# Nanobody substitutions against a DUF7716 domain-containing protein

The target is a DUF7716 domain-containing protein from Eubacteriales.

Target sequence: MELRKATTLREIFGYIRELYLTSGETAVYLDNGWCVYSADESLGLDSVCYADVYPDIDDDDNEIPSPFVTEHGLCLYATDENIQDTITGCLHQKSNASEEEMLQALEYYIENDTFMVLNP

Starting nanobody, numbered sequentially: QVQLQESGGGLVQAGGSLRLSCAASGYTSSILLTGWYRQAPGKEREFVAAIDRSGRLIYADSVKGRFTISRDNAKNTVYLQMNSLKPEDTAVYYCAAVTTPGILPDYWGQGTQVTVSS

This is the structural model for those sequences.
């Protein structure tokens, strides 16, 4: 995952799909330690977002965002695990799942803490 | 810079157990993921298990349910508990660390031999 580069959920989903197809599900989870950040609370597939590291935790258990996240006024949208679990779950159900289906499933997962059943 | 040192390898009978240790030193705050790879003679190095900064555990299918990875943050040490060992688990086991998001480790230990006799 490339950090601190302007990207989109469409590009991130495509990257994870390609990693899954070329190197398998384990490789998807081995590329970790990143979150997706955005200035907006809601993202479409083509909305601008950024990958960056998890927030640090200080001695008082406060989250300390990276300098990049702070400087750009970004909020955490989703963790690597949220995205990885969603995409692998979609591809298990439907090997040709679309990016639109992946976005719907991600938003469902974030809201409900469970996986969405896709249409065949 | 990160340095990794494995220990705990040896000879064990099939069905037995071993515990591998990987002590990390240097710039350990940069580590995103620490894991174990293994390489049998004449084969490519393969992923075994990993633990990330948040404590998420990742296992290869071939070891799931038999191997357990864990971490002691105070010692900067990652452990691989290997139970129900099979002759097929015979390999050199390498500790590895990822410091930049990607599928390949940046840092490797020297390796420790595990030999499982039938």
């Amino acid at each position: 995952m490339e950090l601190r580069k302007a990207t989109t959920l469409r590009e991130i989903f495509g990257y994870i799909r390609e990693l899954y197809l070329t190197s398998g599900e384990t490789a998807v989870y081995l590329d970790n330690g990143w979150c997706v950040y955005s200035a907006d609370e809601s993202l479409g597939l083509d909305s601008v977002c950024y990958a960056d590291v998890y927030p640090d935790i200080d001695d008082d258990d406060n989250e300390i965002p990276s300098p990049f996240v702070t400087e750009h006024g970004l909020c955490l949208y989703a963790t690597d695990e949220n995205i990885q679990d969603t995409i692998t779950g979609c591809l298990h159900q439907k090997s040709n799942a679309s990016e639109e289906e992946m976005l719907q499933a991600l938003e469902y997962y974030i809201e409900n803490d469970t996986f969405m059943v896709l249409n065949p | 810079q990160v340095q990794l040192q494995e220990s705990g390898g040896g000879l064990v009978q099939a069905g037995g157990s071993l515990r591998l240790s990987c002590a990390a030193s240097g710039y350990t705050s940069s580590i995103l993921l620490t894991g174990w790879y293994r390489q049998a003679p004449g084969k490519e190095r393969e992923f075994v298990a990993a633990i990330d900064r948040s404590g998420r555990l990742i296992y290869a299918d071939s070891v799931k349910g038999r191997f357990t990875i864990s971490r002691d943050n105070a010692k900067n040490t990652v452990y691989l508990q290997m139970n129900s060992l099979k002759p097929e688990d015979t390999a050199v086991y390498y500790c590895a660390a990822v410091t930049t998001p990607g599928i390949l480790p940046d840092y490797w230990g020297q390796g420790t031999q595990v030999t499982v006799s039938s």

All structures and binding effects here come from computation, not measurement.

## CDR2 and CDR3

Q: Does D52R make the starting binder less effective in the prediction?

A: No, far more effective. In CDR2, Asp52 only grazes target Asn32, whereas Arg52 forms salt bridges with target Glu81 and Asp85, so complementary charge probably helps. The pose shifts, bringing binder Leu32 against target Tyr54 and breaking the backbone hydrogen bond from binder Gly102 to target Asp31. This becomes the working design, the base for further substitutions.

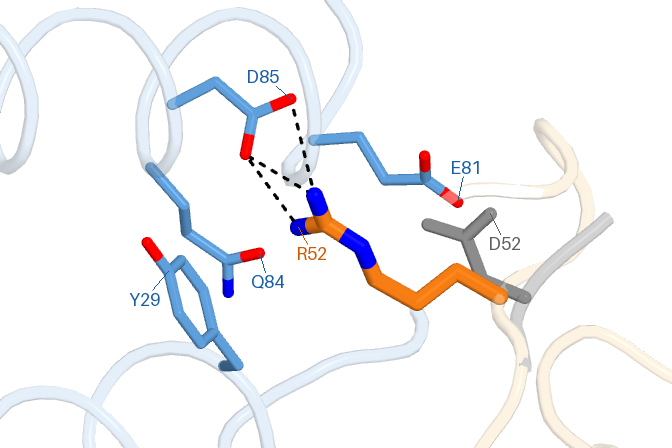
D52R near target Tyr29, Glu81, Gln84 and Asp85, with the old binder laid onto the new pose (old side chain gray, new orange, target blue). In every panel, a dashed line is a polar contact in that particular model; the discussion ignores those that don't recur across predictions.

Q: What is the computed consequence of combining I58T, V98L and P101T?

A: Greatly reduced binding, with no reliable pose. In the working design, which stays, Ile58 rests on target Tyr29, Val98 skims target Asn32, and Pro101 fits against target Leu3, Gly33 and Val53. Polar threonines may suit this packing poorly, but no single substitution can be blamed.

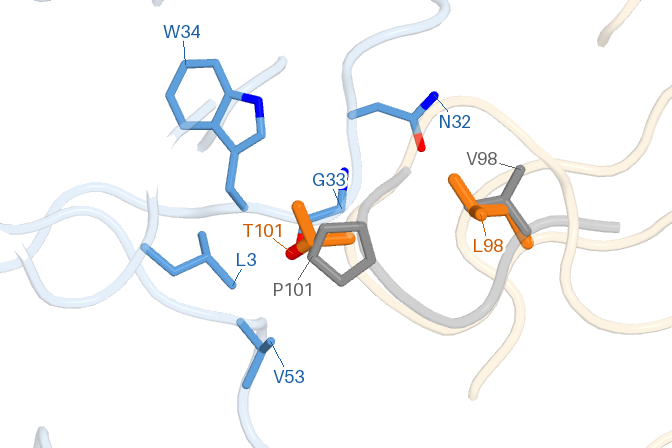
P101T and V98L beside target Leu3, Asn32, Gly33, Trp34 and Val53.

Q: With R52L, S54E and R56P together, is predicted binding stronger or weaker?

A: Much weaker, and the set is dropped. No dependable complex emerges. Both CDR2 arginines lose the charge behind their salt bridges, and Ser54, which hydrogen-bonds to target Glu81, turns acidic. Together these changes plausibly spoil the charge match.

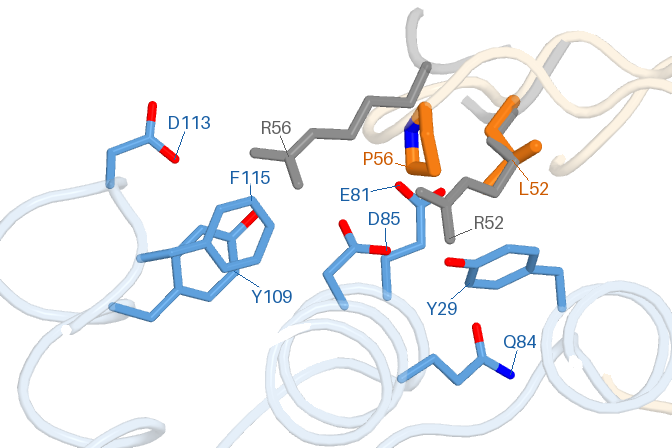
R52L and R56P laid onto the earlier pose, with target residues including Tyr29, Glu81 and Asp85.

Q: Is the G102F variant expected to hold the target more tightly?

A: Seemingly not; its grip loosens greatly, and no convincing pose is found. Gly102 in CDR3 lightly touches target Leu30, Asp31 and Asn32. A phenyl ring may not fit, or the loop may need glycine's flexibility. Glycine stays.

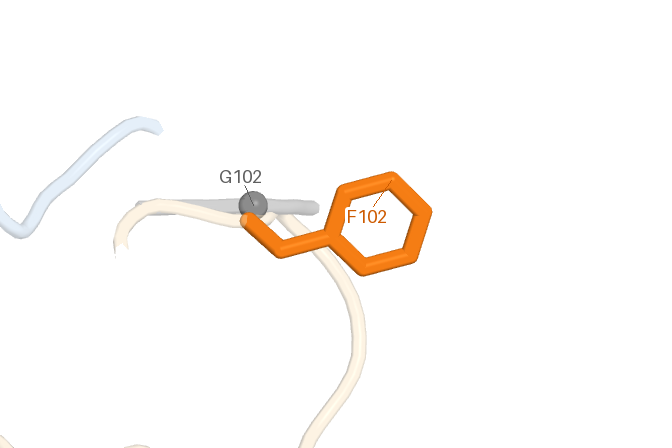
G102F, with no target residue close enough to draw.

## CDR1 and CDR2

Q: What is the net modelled effect of L32Y?

A: Essentially none, so Leu32 stays in CDR1. Leucine and tyrosine both lie against target Gly33 and Tyr54, suggesting that the ring does much the same job. Binder Leu33 and Arg52 gain some packing, while Arg56 loses its packing on target Asp85.

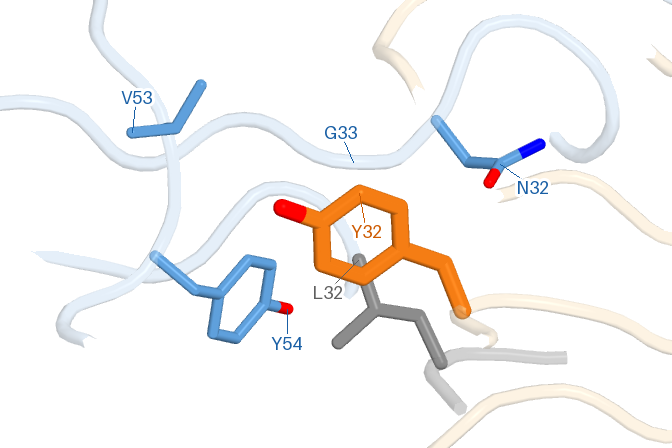
L32Y beside target Asn32, Gly33, Val53 and Tyr54.

Q: Does R52S render the modelled binder less effective?

A: Yes, less effective, and Arg52 is kept. Serine hydrogen-bonds to target Glu81 but cannot replace the salt bridges to Glu81 and Asp85, the likely cost. The pose also shifts, and binder Leu32 leaves target Gly33 and Tyr54.

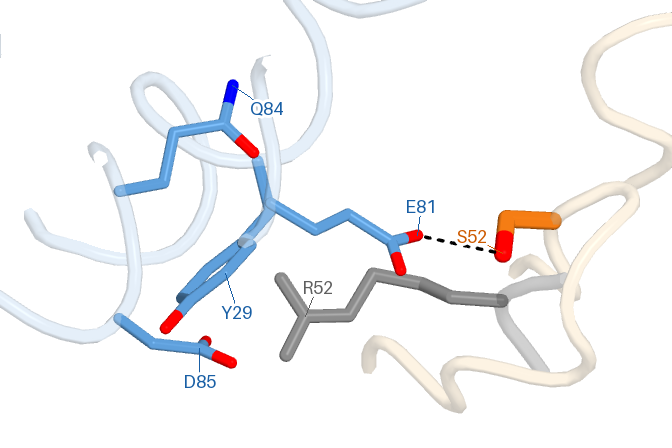
R52S with target Tyr29, Glu81, Gln84 and Asp85.

Q: How would you summarise the predicted effect of R52E?

A: Sharply reduced binding, without a trustworthy pose. Glutamate puts a negative charge where arginine pairs with target Glu81 and Asp85. Repulsion could explain why it costs more than neutral serine. Arg52 remains.

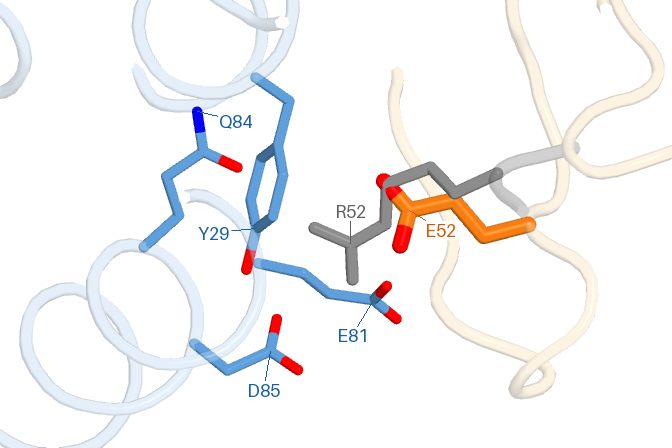
R52E with target Tyr29, Glu81, Gln84 and Asp85.

Q: Stronger or weaker: which describes computed binding with Y27I, R52K and I58W?

A: Weaker by far; the complex cannot be placed with confidence, and all three are discarded. Binder Tyr27 gives up the hydroxyl suited to its hydrogen bond with the backbone of target Ile57, and bulky tryptophan replaces Ile58 against target Tyr29. Lysine preserves the charge at 52, but this combination cannot show whether it would serve alone.

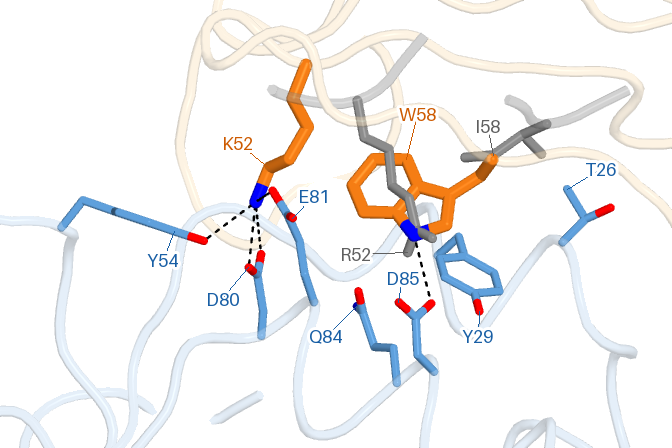
R52K and I58W with target residues including Thr26, Tyr29, Glu81 and Asp85.

Q: Does R53Y tighten the predicted hold on the target?

A: Seemingly yes, and it joins the working design. Arg53 in CDR2 only brushes target Tyr54 and Glu81, and Tyr53 makes no consistent contact. Binder Ile58 gains packing on target Thr26, while Arg56 loses packing on target Asp85. These contacts do not clearly explain the gain.

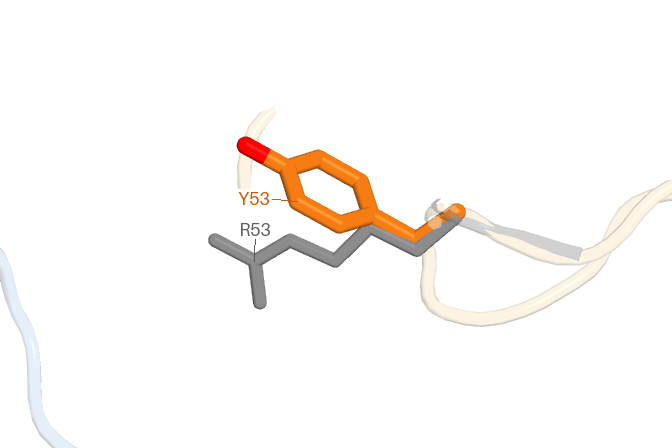
R53Y with the old binder laid onto the new pose and no target residue close enough to draw.

Q: What net change does the model give for I58P?

A: A large loss in binding, with no credible pose. Ile58 in CDR2 nestles against target Thr26, Tyr29 and Leu30. Proline constrains the backbone and lacks an amide hydrogen, so it may distort this stretch. Ile58 stays.

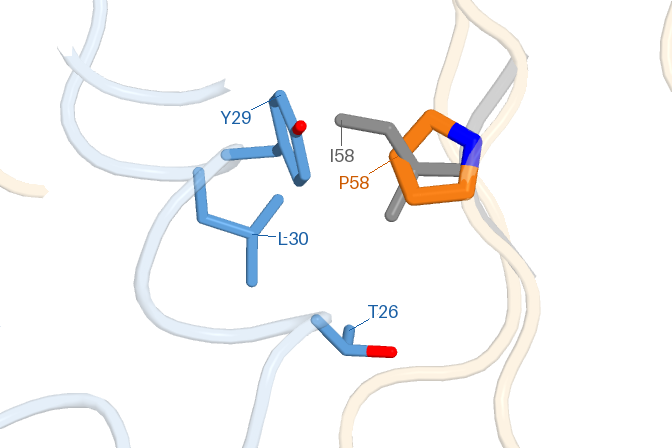
I58P laid onto the earlier pose, beside target Thr26, Tyr29 and Leu30.

Q: Is the binder predicted to be less effective with I58Y?

A: Yes, far less, and tyrosine is not adopted. The model settles on no pose. The space that isoleucine fills beside target Thr26, Tyr29 and Leu30 may be too tight for an aromatic ring.

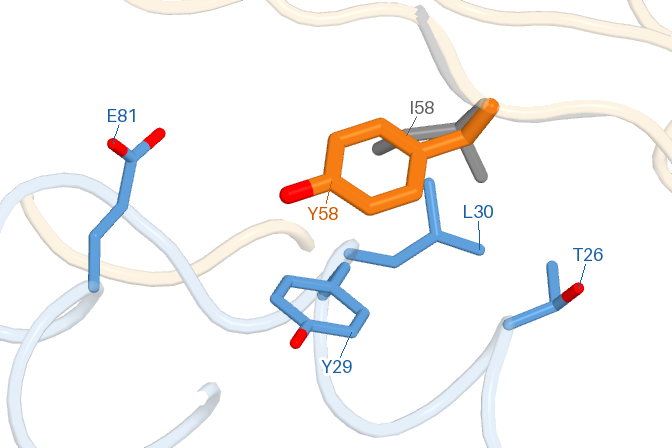
I58Y laid onto the earlier pose, with target Thr26, Tyr29, Leu30 and Glu81.

Q: What does L32R mean for computed binding?

A: A steep reduction, leaving the pose uncertain, so leucine remains. Binder Leu32 sits against target Gly33. Since tyrosine is tolerated here, charge is a likelier problem than size: an acidic target need not welcome arginine everywhere.

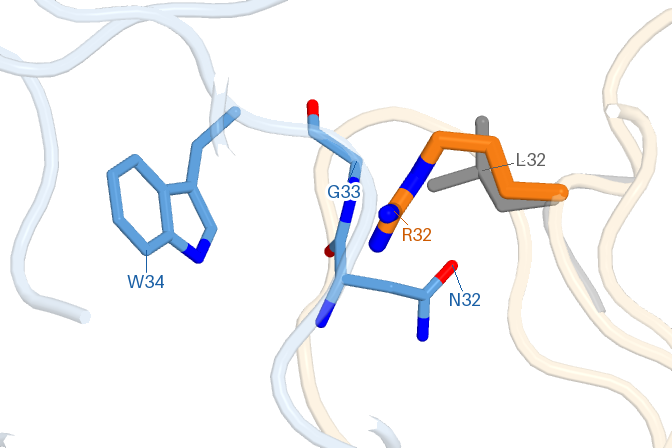
L32R laid onto the earlier pose, near target Asn32, Gly33 and Trp34.

Q: Is modelled binding stronger or weaker with S54P?

A: Weaker. Binder Ser54 hydrogen-bonds to target Glu81, whereas proline has no donor and makes only glancing contact. That lost bond probably matters, though binder Leu32 also comes away from target Gly33. Serine is retained.

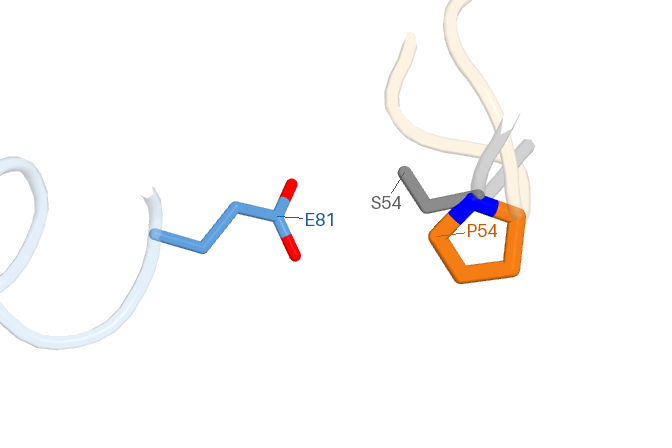
S54P beside target Glu81.

## Across the three loops

Q: Does the V98Q variant grip more tightly in the model?

A: Seemingly yes, and it becomes the working design. Val98 in CDR3 scarcely reaches target Asn32, while the longer, polar glutamine hydrogen-bonds to it, a plausible source of the gain. Binder Arg56 also picks up packing on target Glu81.

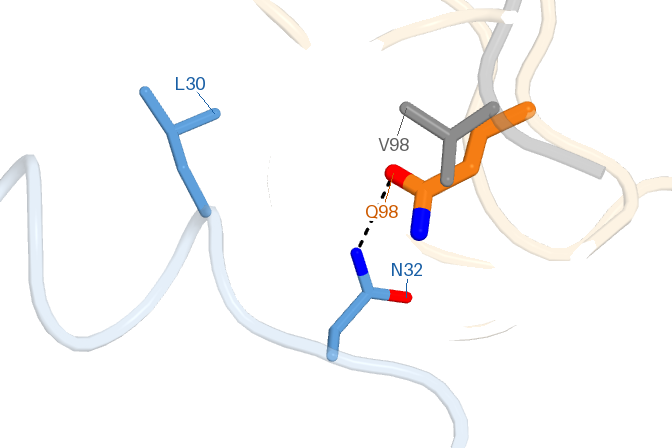
V98Q near target Leu30 and Asn32.

Q: What is the net predicted effect of I58V?

A: No appreciable change, so isoleucine stays. Valine is one carbon smaller but similarly branched, and both contact target Thr26 and Tyr29. A compact aliphatic side chain appears sufficient.

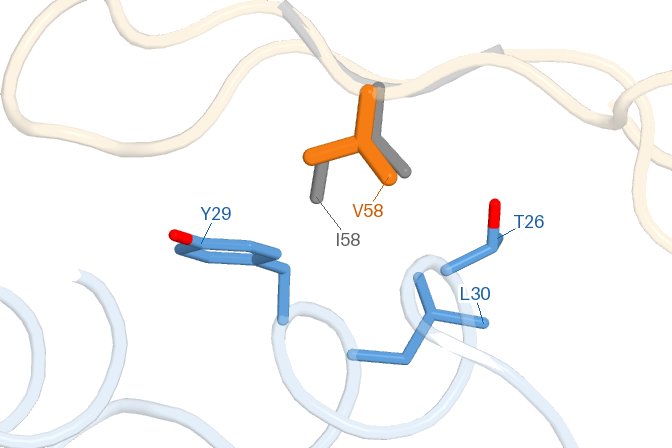
I58V beside target Thr26, Tyr29 and Leu30.

Q: Do L32Y, L33G and I58V together make the computed binding less effective?

A: No, more effective, and all three enter the working design. Binder position 32 trades packing on target Gly33 for packing on Val53 and a backbone hydrogen bond to Asn32. Position 33 makes only slight contact before and after, and Val58 keeps target Tyr29 but loses Thr26.

Binder Arg52 gains packing on target Tyr29 and a hydrogen bond to the Asp31 backbone, and binder Tyr53 gains a backbone hydrogen bond to target Asn32. Binder Arg56 loses a salt bridge to target Glu81, and binder Tyr59 a backbone hydrogen bond to target Thr26. L32Y and I58V are each neutral alone in earlier designs, so Gly33 may make room for a closer fit, but its effect is not isolated.

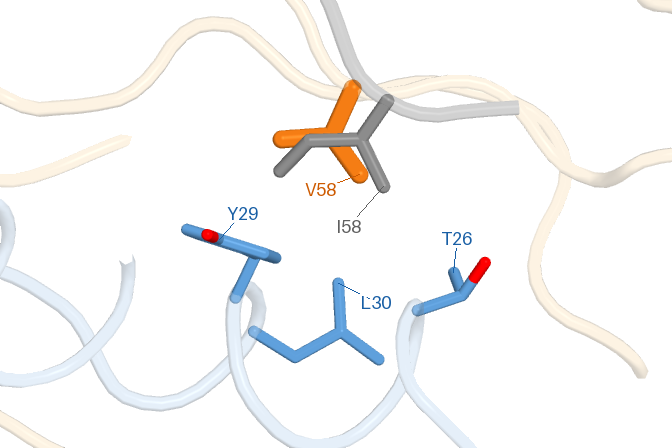
I58V, one of the three substitutions, with target Thr26, Tyr29 and Leu30.

Q: How would you summarise predicted binding with G102A?

A: Reduced, so Gly102 is kept. Both residues make a backbone-to-backbone hydrogen bond with target Asn32, but with alanine, binder Arg52 loses its bond to the target Asp31 backbone. Even a methyl group may disturb the fit, consistent with phenylalanine's larger penalty.

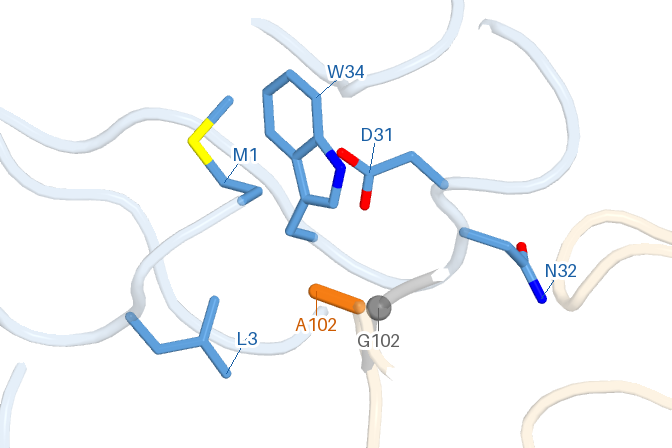
G102A with target Met1, Leu3, Asp31, Asn32 and Trp34.

## What the target wants

The best design carries L32Y, L33G, D52R, R53Y, I58V and V98Q. It has a confidently modelled interface and is predicted to bind far better than the start.

Final sequence: QVQLQESGGGLVQAGGSLRLSCAASGYTSSIYGTGWYRQAPGKEREFVAAIRYSGRLVYADSVKGRFTISRDNAKNTVYLQMNSLKPEDTAVYYCAAQTTPGILPDYWGQGTQVTVSS

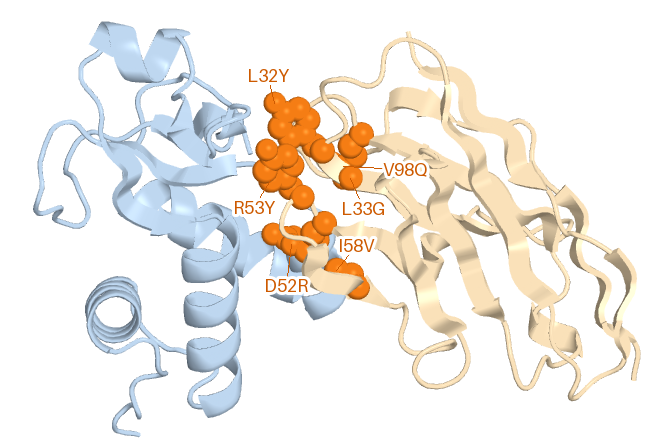
The final complex, with the target pale blue, the binder pale orange and side chains that differ from the start as orange spheres.

The predictions favor positive charge and hydrogen-bond donors facing the target's acidic patch. Binder Arg52 ends up bridging to target Asp80 and Glu81, with Ser54 bonding to Glu81 and Arg56 pairing with Asp85.

Along the target's Asp31–Gly33 loop, they favor close polar contact: glutamine at binder position 98, glycine at 102, and backbone hydrogen bonds from Tyr32 and Tyr53. Tyr32 is favored in company with Gly33 and Val58.

For packing, they favor isoleucine or valine at binder position 58, against target Tyr29. Framework Phe47 covers target Thr26 and Leu30, and binder Pro101 meets target Leu3, Gly33 and Val53, though neither is tested alone.

The predictions argue against acidic residues or serine at binder position 52, proline at 54 or 58, tyrosine at 58, arginine at 32, and even a small side chain at 102.